User: The target is a carrier domain-containing protein from Gammaproteobacteria.

Target sequence: MNEGQVIELVKEVLVSDLDEITLETELNEDNWDSLAVVTFIALVNEKYDVVFPADKAIMAETVKDLLI

Starting antibody Fv, with heavy (HC) and light (LC) chains each numbered sequentially: VH: QVQLKQSDAELVKPGASVKISCKASGYTFTRFVIHWVKQKPEQGLDWIGYIIPLVGLTKYNEKFKDKVTLTADKSSSTASMHLNSLTSEDSAVYFCKRPFRGSDYWGQGTTLTVSS VL: DILMTQSHKFMSTSVGDRVSITCKASQDVEKYLAWYQQKPGRSPKVLIYSATKRYTGVPDRFTGSGSGTDFTLTISNVQSEDLTDYFCQQLGVSPYTFGVGTKLELK

This is the structural model for those sequences.
């Protein structure tokens, strides 16, 4: 996945067209709970046929950390 | 306020099994991952693994995969760790924790003593 | 598994001093390192995450530095309540391994 693909997936998970999502956007308790993590993993698999590592999604601190 | 309340200390014999529980309150239990940590005196901490209560997904440190089973009960907001085939090497304080940016929430610890 | 080495198990200091506690990873863990404080009979408390970022409510006398394999927790103006145990943990590669700890003692 490239930067634009990850940003679009995160926008879809967060359901936010009003927020500007960049690689530096913080993933915290307010926006990145277990539902967000599971949804992100499911979307990656649906769109790109890739099994995203759950621990990488759980431990991510910014959107950039999802570039693997 | 977020709390993780662990079950009481256990004194058990070698070869037995034990369940250590971690009851969450002050937040929606299914929103956050629960990690488990082992601490032996003078040896620091070992990361055991985590469970995602929302879906029951687990990950284990390979070192503990045959010793430990992690479960979560949504209806009681309780995560549990099951240890089997106990030996003296399992004697330790065990913590549950909910990792969190800005602050970390830990249970109070549960002391397990395995003795003949 | 990534080995986390804290080279000093014990360090002696005085109130008001500056002390540095080190942690070395056997492999590159980038920024993914946390520092914990633990008082006797208590659960650990996170001080630093991402090698350099202070958790909310942690006094500014605690400073994390380093990246890759070499990390330092620096305590400036040591207070009496700081005379306790400190652990590092790498969070870059599962399993998330800890250092064995450094006990900070008076004198």

Expert: All structures and binding effects here are predicted by computation rather than measured in a laboratory.

User: The first trial is HC I52F, where the isoleucine rests against target Ile58. What happens?

Expert: Computed binding goes down, so the starting design remains the incumbent. Phe52 reaches target Ser34, Val37 and Val38 as well as Ile58, but HC Tyr50, Leu54 and Val55 each lose a contact. The ring probably crowds its neighbors.

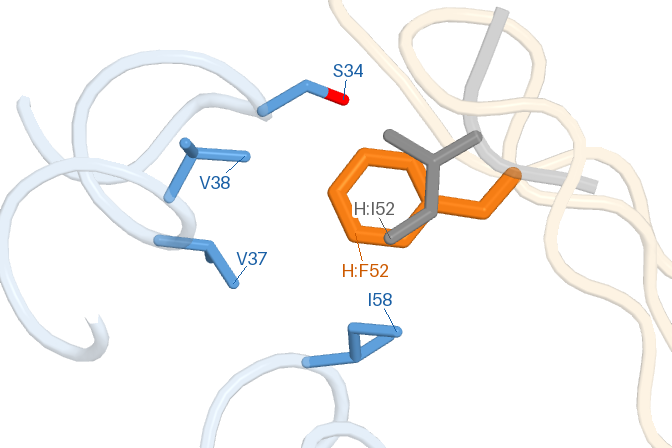
HC I52F beside target Ser34, Val37, Val38 and Ile58, with the old side chain gray, the new one orange and target residues blue. Throughout, dashed lines are the polar contacts of just the one model drawn; the text goes by what most predictions agree on, which may be fewer bonds.

User: HC Lys59 forms a salt bridge with target Asp55. What about K59L?

Expert: Predicted affinity is essentially unchanged, and the lysine stays. Leucine lies against Asp55 without pairing with its charge, suggesting that the bridge adds little.

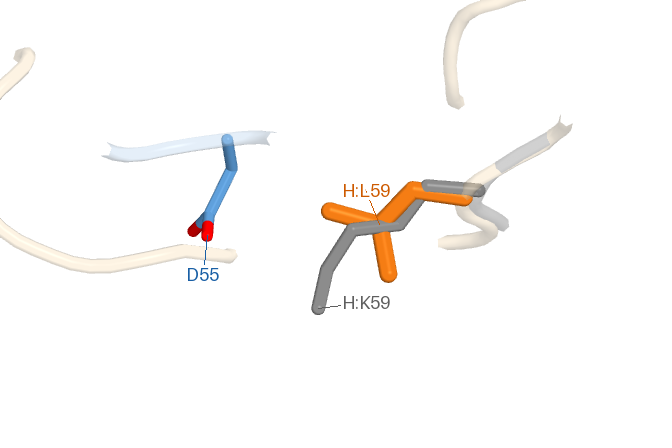
HC K59L with target Asp55.

User: And HC L57F, where the leucine only grazes target Ala54?

Expert: This is expected neither to help nor to hurt, and is not kept. The ring settles against Ala54 while HC Lys59 loses its packing on target Asp55, possibly an even trade.

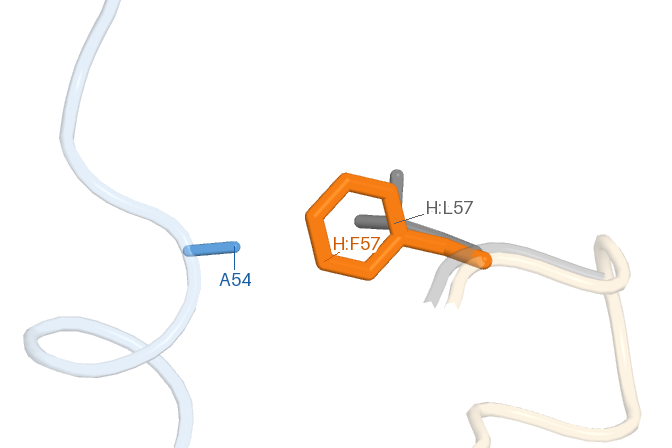
HC L57F with target Ala54.

User: LC Tyr32 leans on target Asp65 and hydrogen-bonds to it. What does Y32N do?

Expert: Computed binding holds level, so the incumbent stands. The shorter asparagine makes no lasting target contact, which implies that the tyrosine's interactions are dispensable.

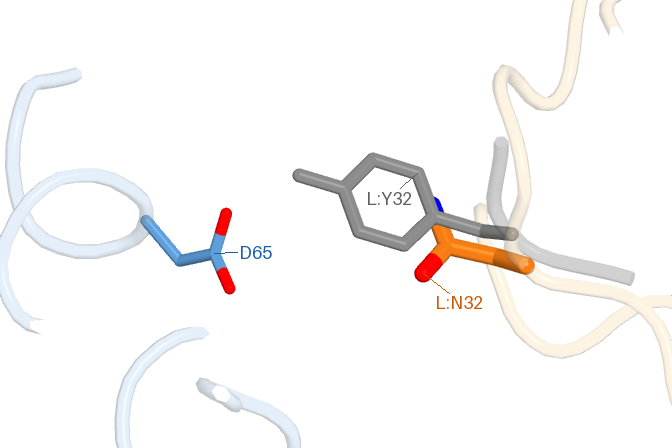
LC Y32N with target Asp65.

User: Suppose LC Y32F joins HC F100M, R101P and G102R. Besides LC Tyr32, only HC Arg101 has steady contacts: a salt bridge to target Glu26, packing on Glu26 and Glu61, and hydrogen bonds to the Leu27 and Glu61 backbones.

Expert: The combination is predicted to boost binding and becomes the incumbent. HC Met100 brushes target Met59, and Pro101 sits against Glu61. HC Arg102 lies along target Asn28 and Glu29 and hydrogen-bonds to the Ile58 and Ala60 backbones, while LC Phe32 still covers Asp65. Shifting the arginine may suit this acidic surface, but no substitution can be credited alone.

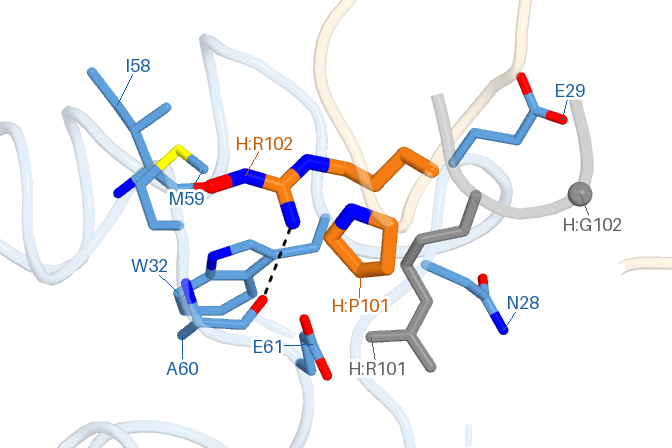
HC R101P and G102R with target Asn28, Glu29, Trp32, Ile58, Met59, Ala60 and Glu61.

User: What about HC R31K and Y50I with LC K31Y and F32Y? HC Arg31 pairs with target Asp33 and hydrogen-bonds to Glu29 and Ser34, and HC Tyr50 rests on Asp55 and Ile58. Both LC residues meet target Asp65, Lys31 through a salt bridge.

Expert: Predicted affinity decreases sharply, and the set is dropped. No reliable binding arrangement emerges, so there are no new contacts to interpret. Disturbing several anchors at once may be responsible.

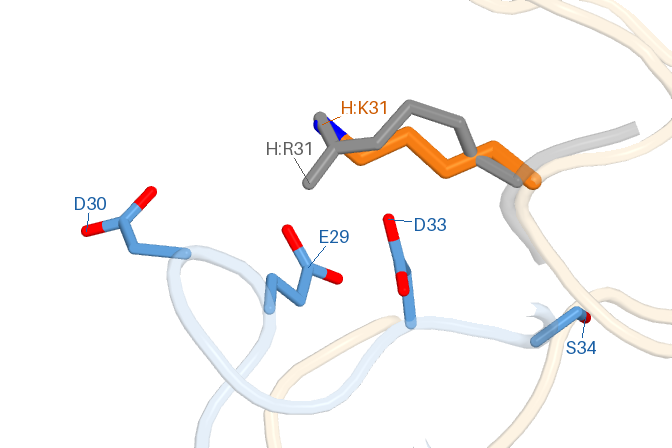
HC R31K with target Glu29, Asp30, Asp33 and Ser34.

User: HC Pro101 sits against target Glu61. How does the reversion P101R fare?

Expert: It is expected to hurt, so proline stays. Arg101 hydrogen-bonds to the target's Leu27 and Ala60 backbones, and HC Met100 and Ser103 gain contacts with Glu29. However, HC Arg102 loses its bond to Ala60, and HC Arg98 its salt bridge to Glu29. The adjacent arginines may compete, or proline may shape the loop better.

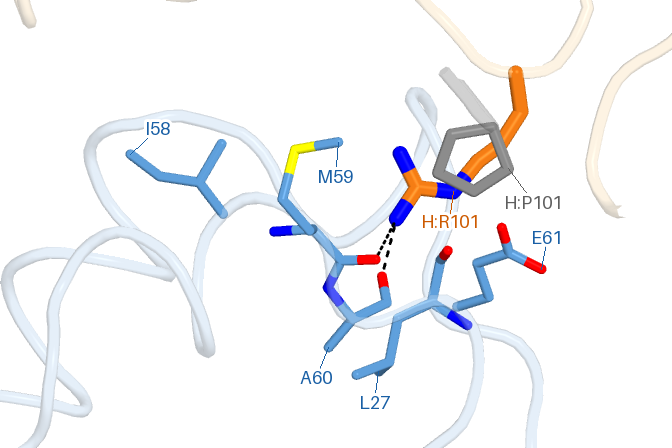
HC P101R with target Leu27, Ile58, Met59, Ala60 and Glu61.

User: HC Pro99 has no regular contact with the target. What follows from P99F?

Expert: Computed binding goes up, making this the incumbent. Phe99 packs against target Met59. HC Met100 now reaches target Asn28, Ser103 hydrogen-bonds to Glu29, and Arg102 exchanges its Ala60 bond for a salt bridge to Glu26. These shifts suggest that removing this proline lets CDR-H3 settle more favorably.

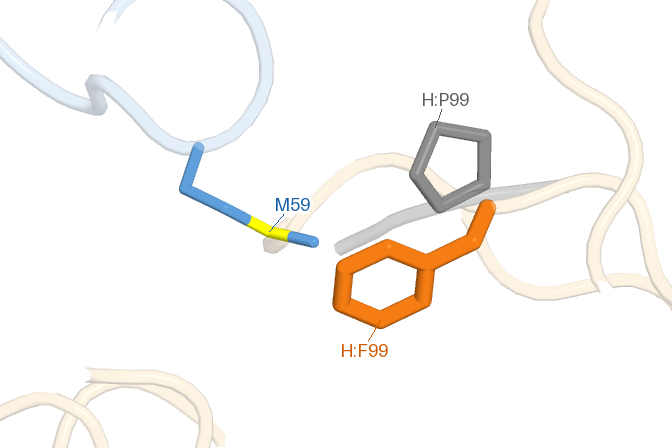
HC P99F with target Met59.

User: HC Leu54 nestles against target Ser34 and Leu35. What does L54Y do?

Expert: It is predicted to diminish binding greatly and is discarded. Tyr54 keeps only Leu35. HC Phe32 gains a backbone bond to target Ser34 but leaves Asp33, and HC Met100 leaves Asn28. The ring may fit poorly against this helix, shifting the other loops.

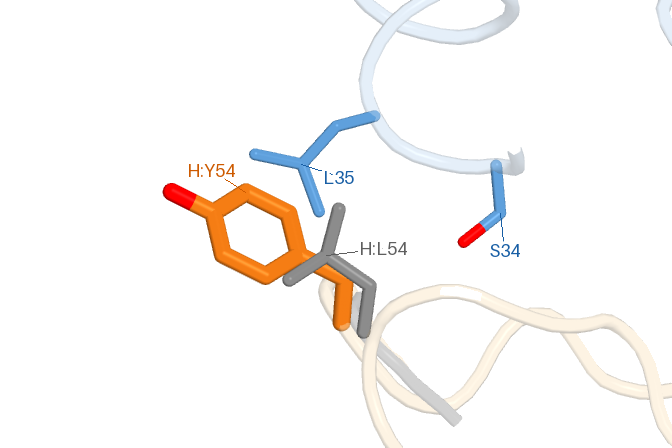
HC L54Y with target Ser34 and Leu35.

User: And HC D104E, where the aspartate makes no steady target contact?

Expert: Predicted affinity increases, and Glu104 is carried forward in the new incumbent. It also stays clear of the target, but HC Met100 now packs against target Trp32, and HC Pro101 against Met59. The longer side chain probably acts indirectly by adjusting the loop.

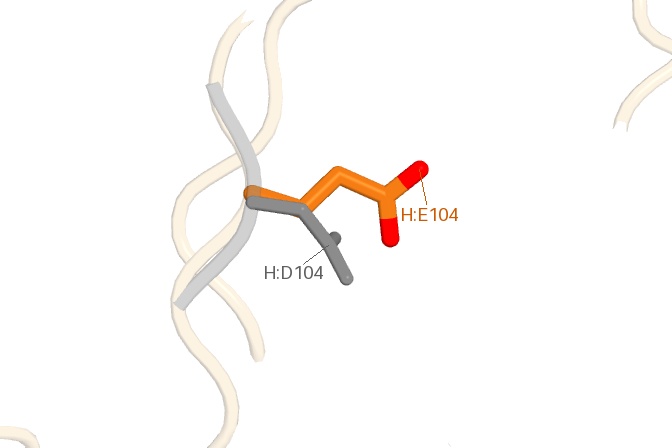
HC D104E, with no target residue near enough to draw.

User: HC Phe29 also lacks a lasting target contact. What about F29L?

Expert: Computed binding barely moves, so the incumbent is retained. Leu29 remains out of contact. LC Lys31 and Lys53 gain salt bridges to target Glu61, apparently with no net benefit.

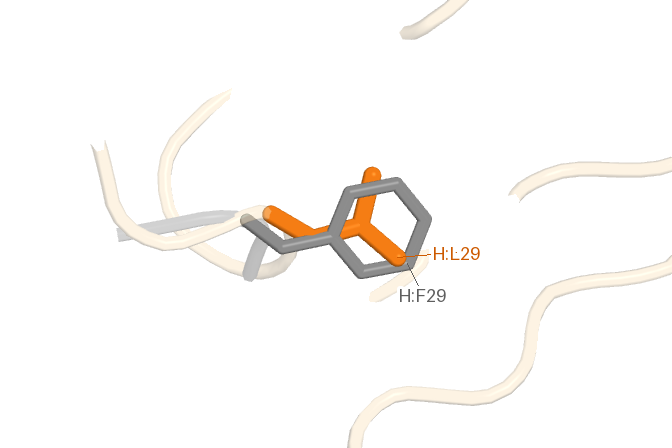
HC F29L, with no target residue near enough to draw.

User: Consider HC L54F, F99Y and P101L with LC L91Y. HC Leu54 touches target Ser34 and Leu35, the other three touch Met59, and HC Pro101 also meets Glu61.

Expert: Together they are expected to hurt badly, and none is kept. HC Phe54 retains only target Leu35, Tyr99 covers Ile58 and Met59, and Leu101 spreads across Leu27, Asn28, Trp32 and Glu61. LC Tyr91 swaps Met59 for a hydrogen bond to Glu61. HC Phe32 and Met100 lose contacts much as with L54Y, making the ring at HC 54 a suspect, though four larger side chains could share the blame.

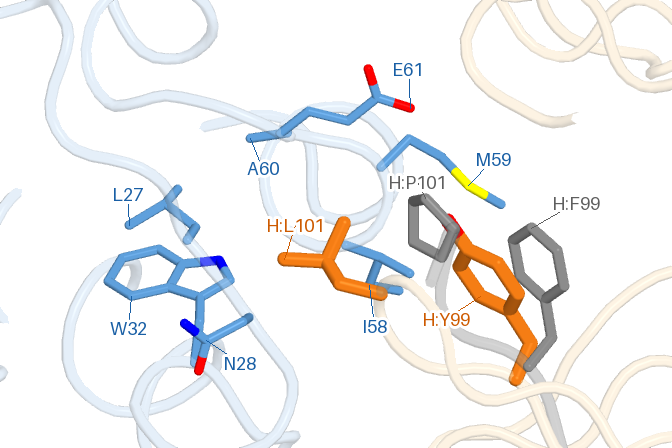
HC P101L and F99Y, with the old binder overlaid on the new pose, beside target Leu27, Asn28, Trp32, Ile58, Met59, Ala60 and Glu61.

User: What if HC L54P replaces that leucine on target Ser34 and Leu35?

Expert: Computed binding goes down steeply, and leucine stays. Proline touches both residues, so local contacts do not explain the drop. Some contacts form elsewhere, but HC Arg98 loses its bridge to target Glu29, while HC Phe32 and Met100 again leave Asp33 and Asn28. Leucine's particular shape seems to keep the loops seated in a way that neither proline nor an aromatic ring does.

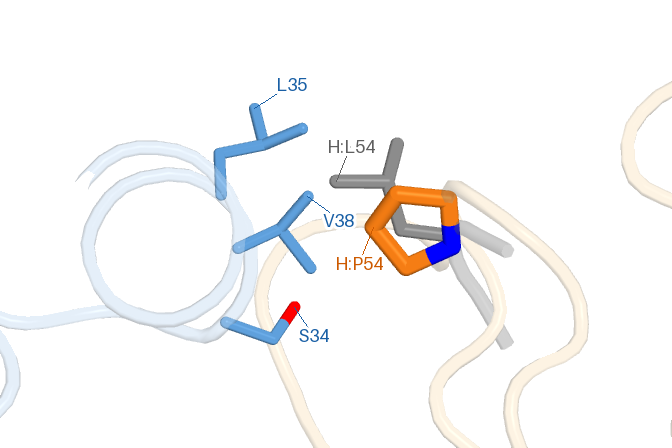
HC L54P with target Ser34, Leu35 and Val38.

User: HC Phe99 lies against target Met59. How does F99K compare?

Expert: Predicted affinity stays about the same, and phenylalanine is retained. Lys99 has no stable target contact, HC Met100 loses target Trp32, and HC Pro101 loses Met59. That packing therefore looks optional, and the earlier gain at position 99 may owe more to removing proline than to adding a ring.

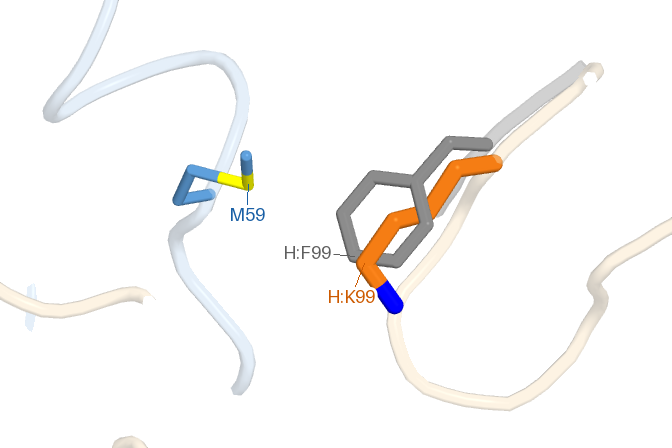
HC F99K with target Met59.

User: Take HC F32Y with LC L91I, S94K and Y96G. HC Phe32 rests on target Glu29 and Asp33, LC Leu91 and Tyr96 on Met59, and LC Ser94 just skims Asp55.

Expert: The set is predicted to diminish binding substantially, leaving the incumbent in place. HC Tyr32 adds a hydrogen bond to the target's Glu29 backbone, and LC Lys94 forms a salt bridge with Asp55. However, LC Ile91 hardly reaches Met59 and Gly96 loses contact. Uncovering that hydrophobic side chain plausibly outweighs the polar gains, though the effects cannot be separated.

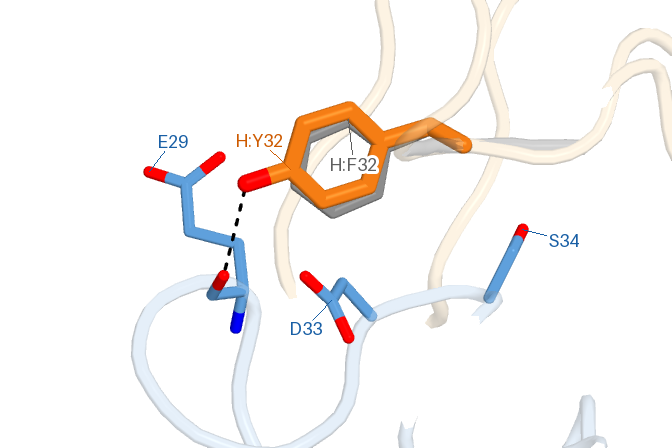
HC F32Y with target Glu29, Asp33 and Ser34.

User: What about HC R31Y, Y50F, L54Y and P101A? Arg31 engages target Glu29, Asp33 and Ser34, while Tyr50 bonds to the Asp55 backbone and touches Ile58. Leu54 meets target Ser34 and Leu35, and Pro101 meets Met59 and Glu61.

Expert: Predicted affinity decreases markedly, and all four are rejected. The antibody docks differently, with HC Tyr31 on target Leu35, Phe50 on Val51 and Ala54, Tyr54 on Leu35 and Val38, and Ala101 scarcely reaching Ile58. L54Y is already costly alone, and losing the polar bonds of HC Arg31 and Tyr50 may help dislodge the pose.

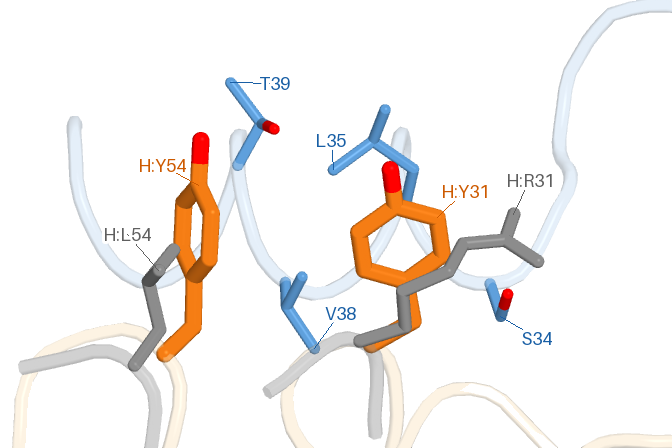
HC R31Y and L54Y, with the old binder overlaid on the new pose, beside target Ser34, Leu35, Val38 and Thr39.

User: And HC F32L, Y50F and R98A with LC L91T? HC Phe32 covers target Glu29 and Asp33, Tyr50 holds Asp55 and Ile58, and Arg98 pairs with Glu29. LC Leu91 touches target Met59.

Expert: Computed binding goes down, so the incumbent stays. The pose changes again: HC Leu32 grazes target Val38, Phe50 moves to Val51 and Ala54, and Ala98 loses contact, while LC Thr91 meets Asp55 and Met59. Both altered poses include Y50F, hinting that the hydroxyl helps orient the antibody, but no trial isolates it.

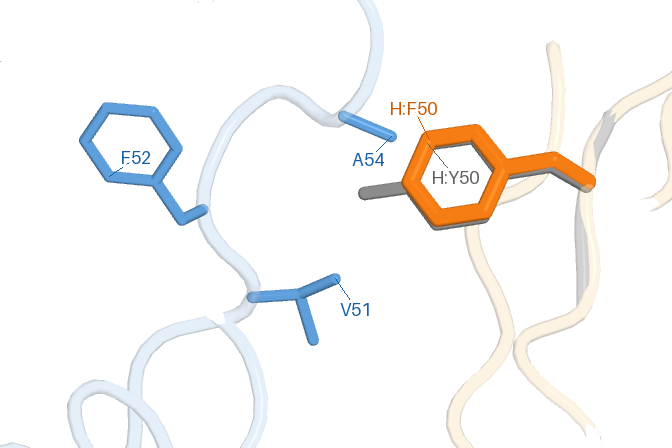
HC Y50F, with the old binder overlaid on the new pose, beside target Val51, Phe52 and Ala54.

User: Which design is best overall?

Expert: The incumbent carrying HC P99F, F100M, R101P, G102R and D104E with LC Y32F. Its predicted affinity increases greatly over the start, and its interface is modelled with confidence.

Final sequence: VH: QVQLKQSDAELVKPGASVKISCKASGYTFTRFVIHWVKQKPEQGLDWIGYIIPLVGLTKYNEKFKDKVTLTADKSSSTASMHLNSLTSEDSAVYFCKRFMPRSEYWGQGTTLTVSS VL: DILMTQSHKFMSTSVGDRVSITCKASQDVEKFLAWYQQKPGRSPKVLIYSATKRYTGVPDRFTGSGSGTDFTLTISNVQSEDLTDYFCQQLGVSPYTFGVGTKLELK

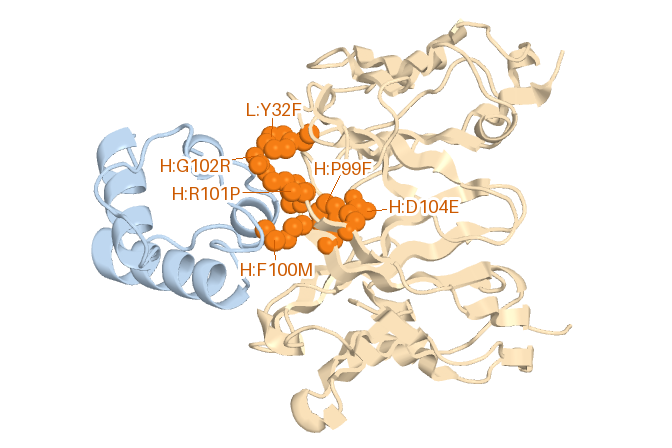
The whole final complex, with the target pale blue, the binder pale orange and side chains that differ from the start as orange spheres.

User: What does this target want from a binder?

Expert: The predictions favor positive charge facing its acidic loop, with HC Arg31 at target Asp33, Arg98 at Glu29 and Arg102 at Glu26. They also favor branched hydrophobic side chains along its helices, especially HC Leu54 on Ser34 and Leu35, and HC Ile52 on Ile58. HC Tyr50 at target Asp55 and LC Leu91 and Tyr96 around Met59 look worth keeping, although the evidence for them, as for the arginines, comes from combined substitutions.

In CDR-H3, the favored pattern is proline at 101 but not at 99, with glutamate at 104. HC 57 and 59 and LC 32 appear more tolerant. The predictions argue against aromatic rings at HC 52 or 54, proline at HC 54, a second arginine at HC 101, and adding contacts at the expense of those that seat the loops.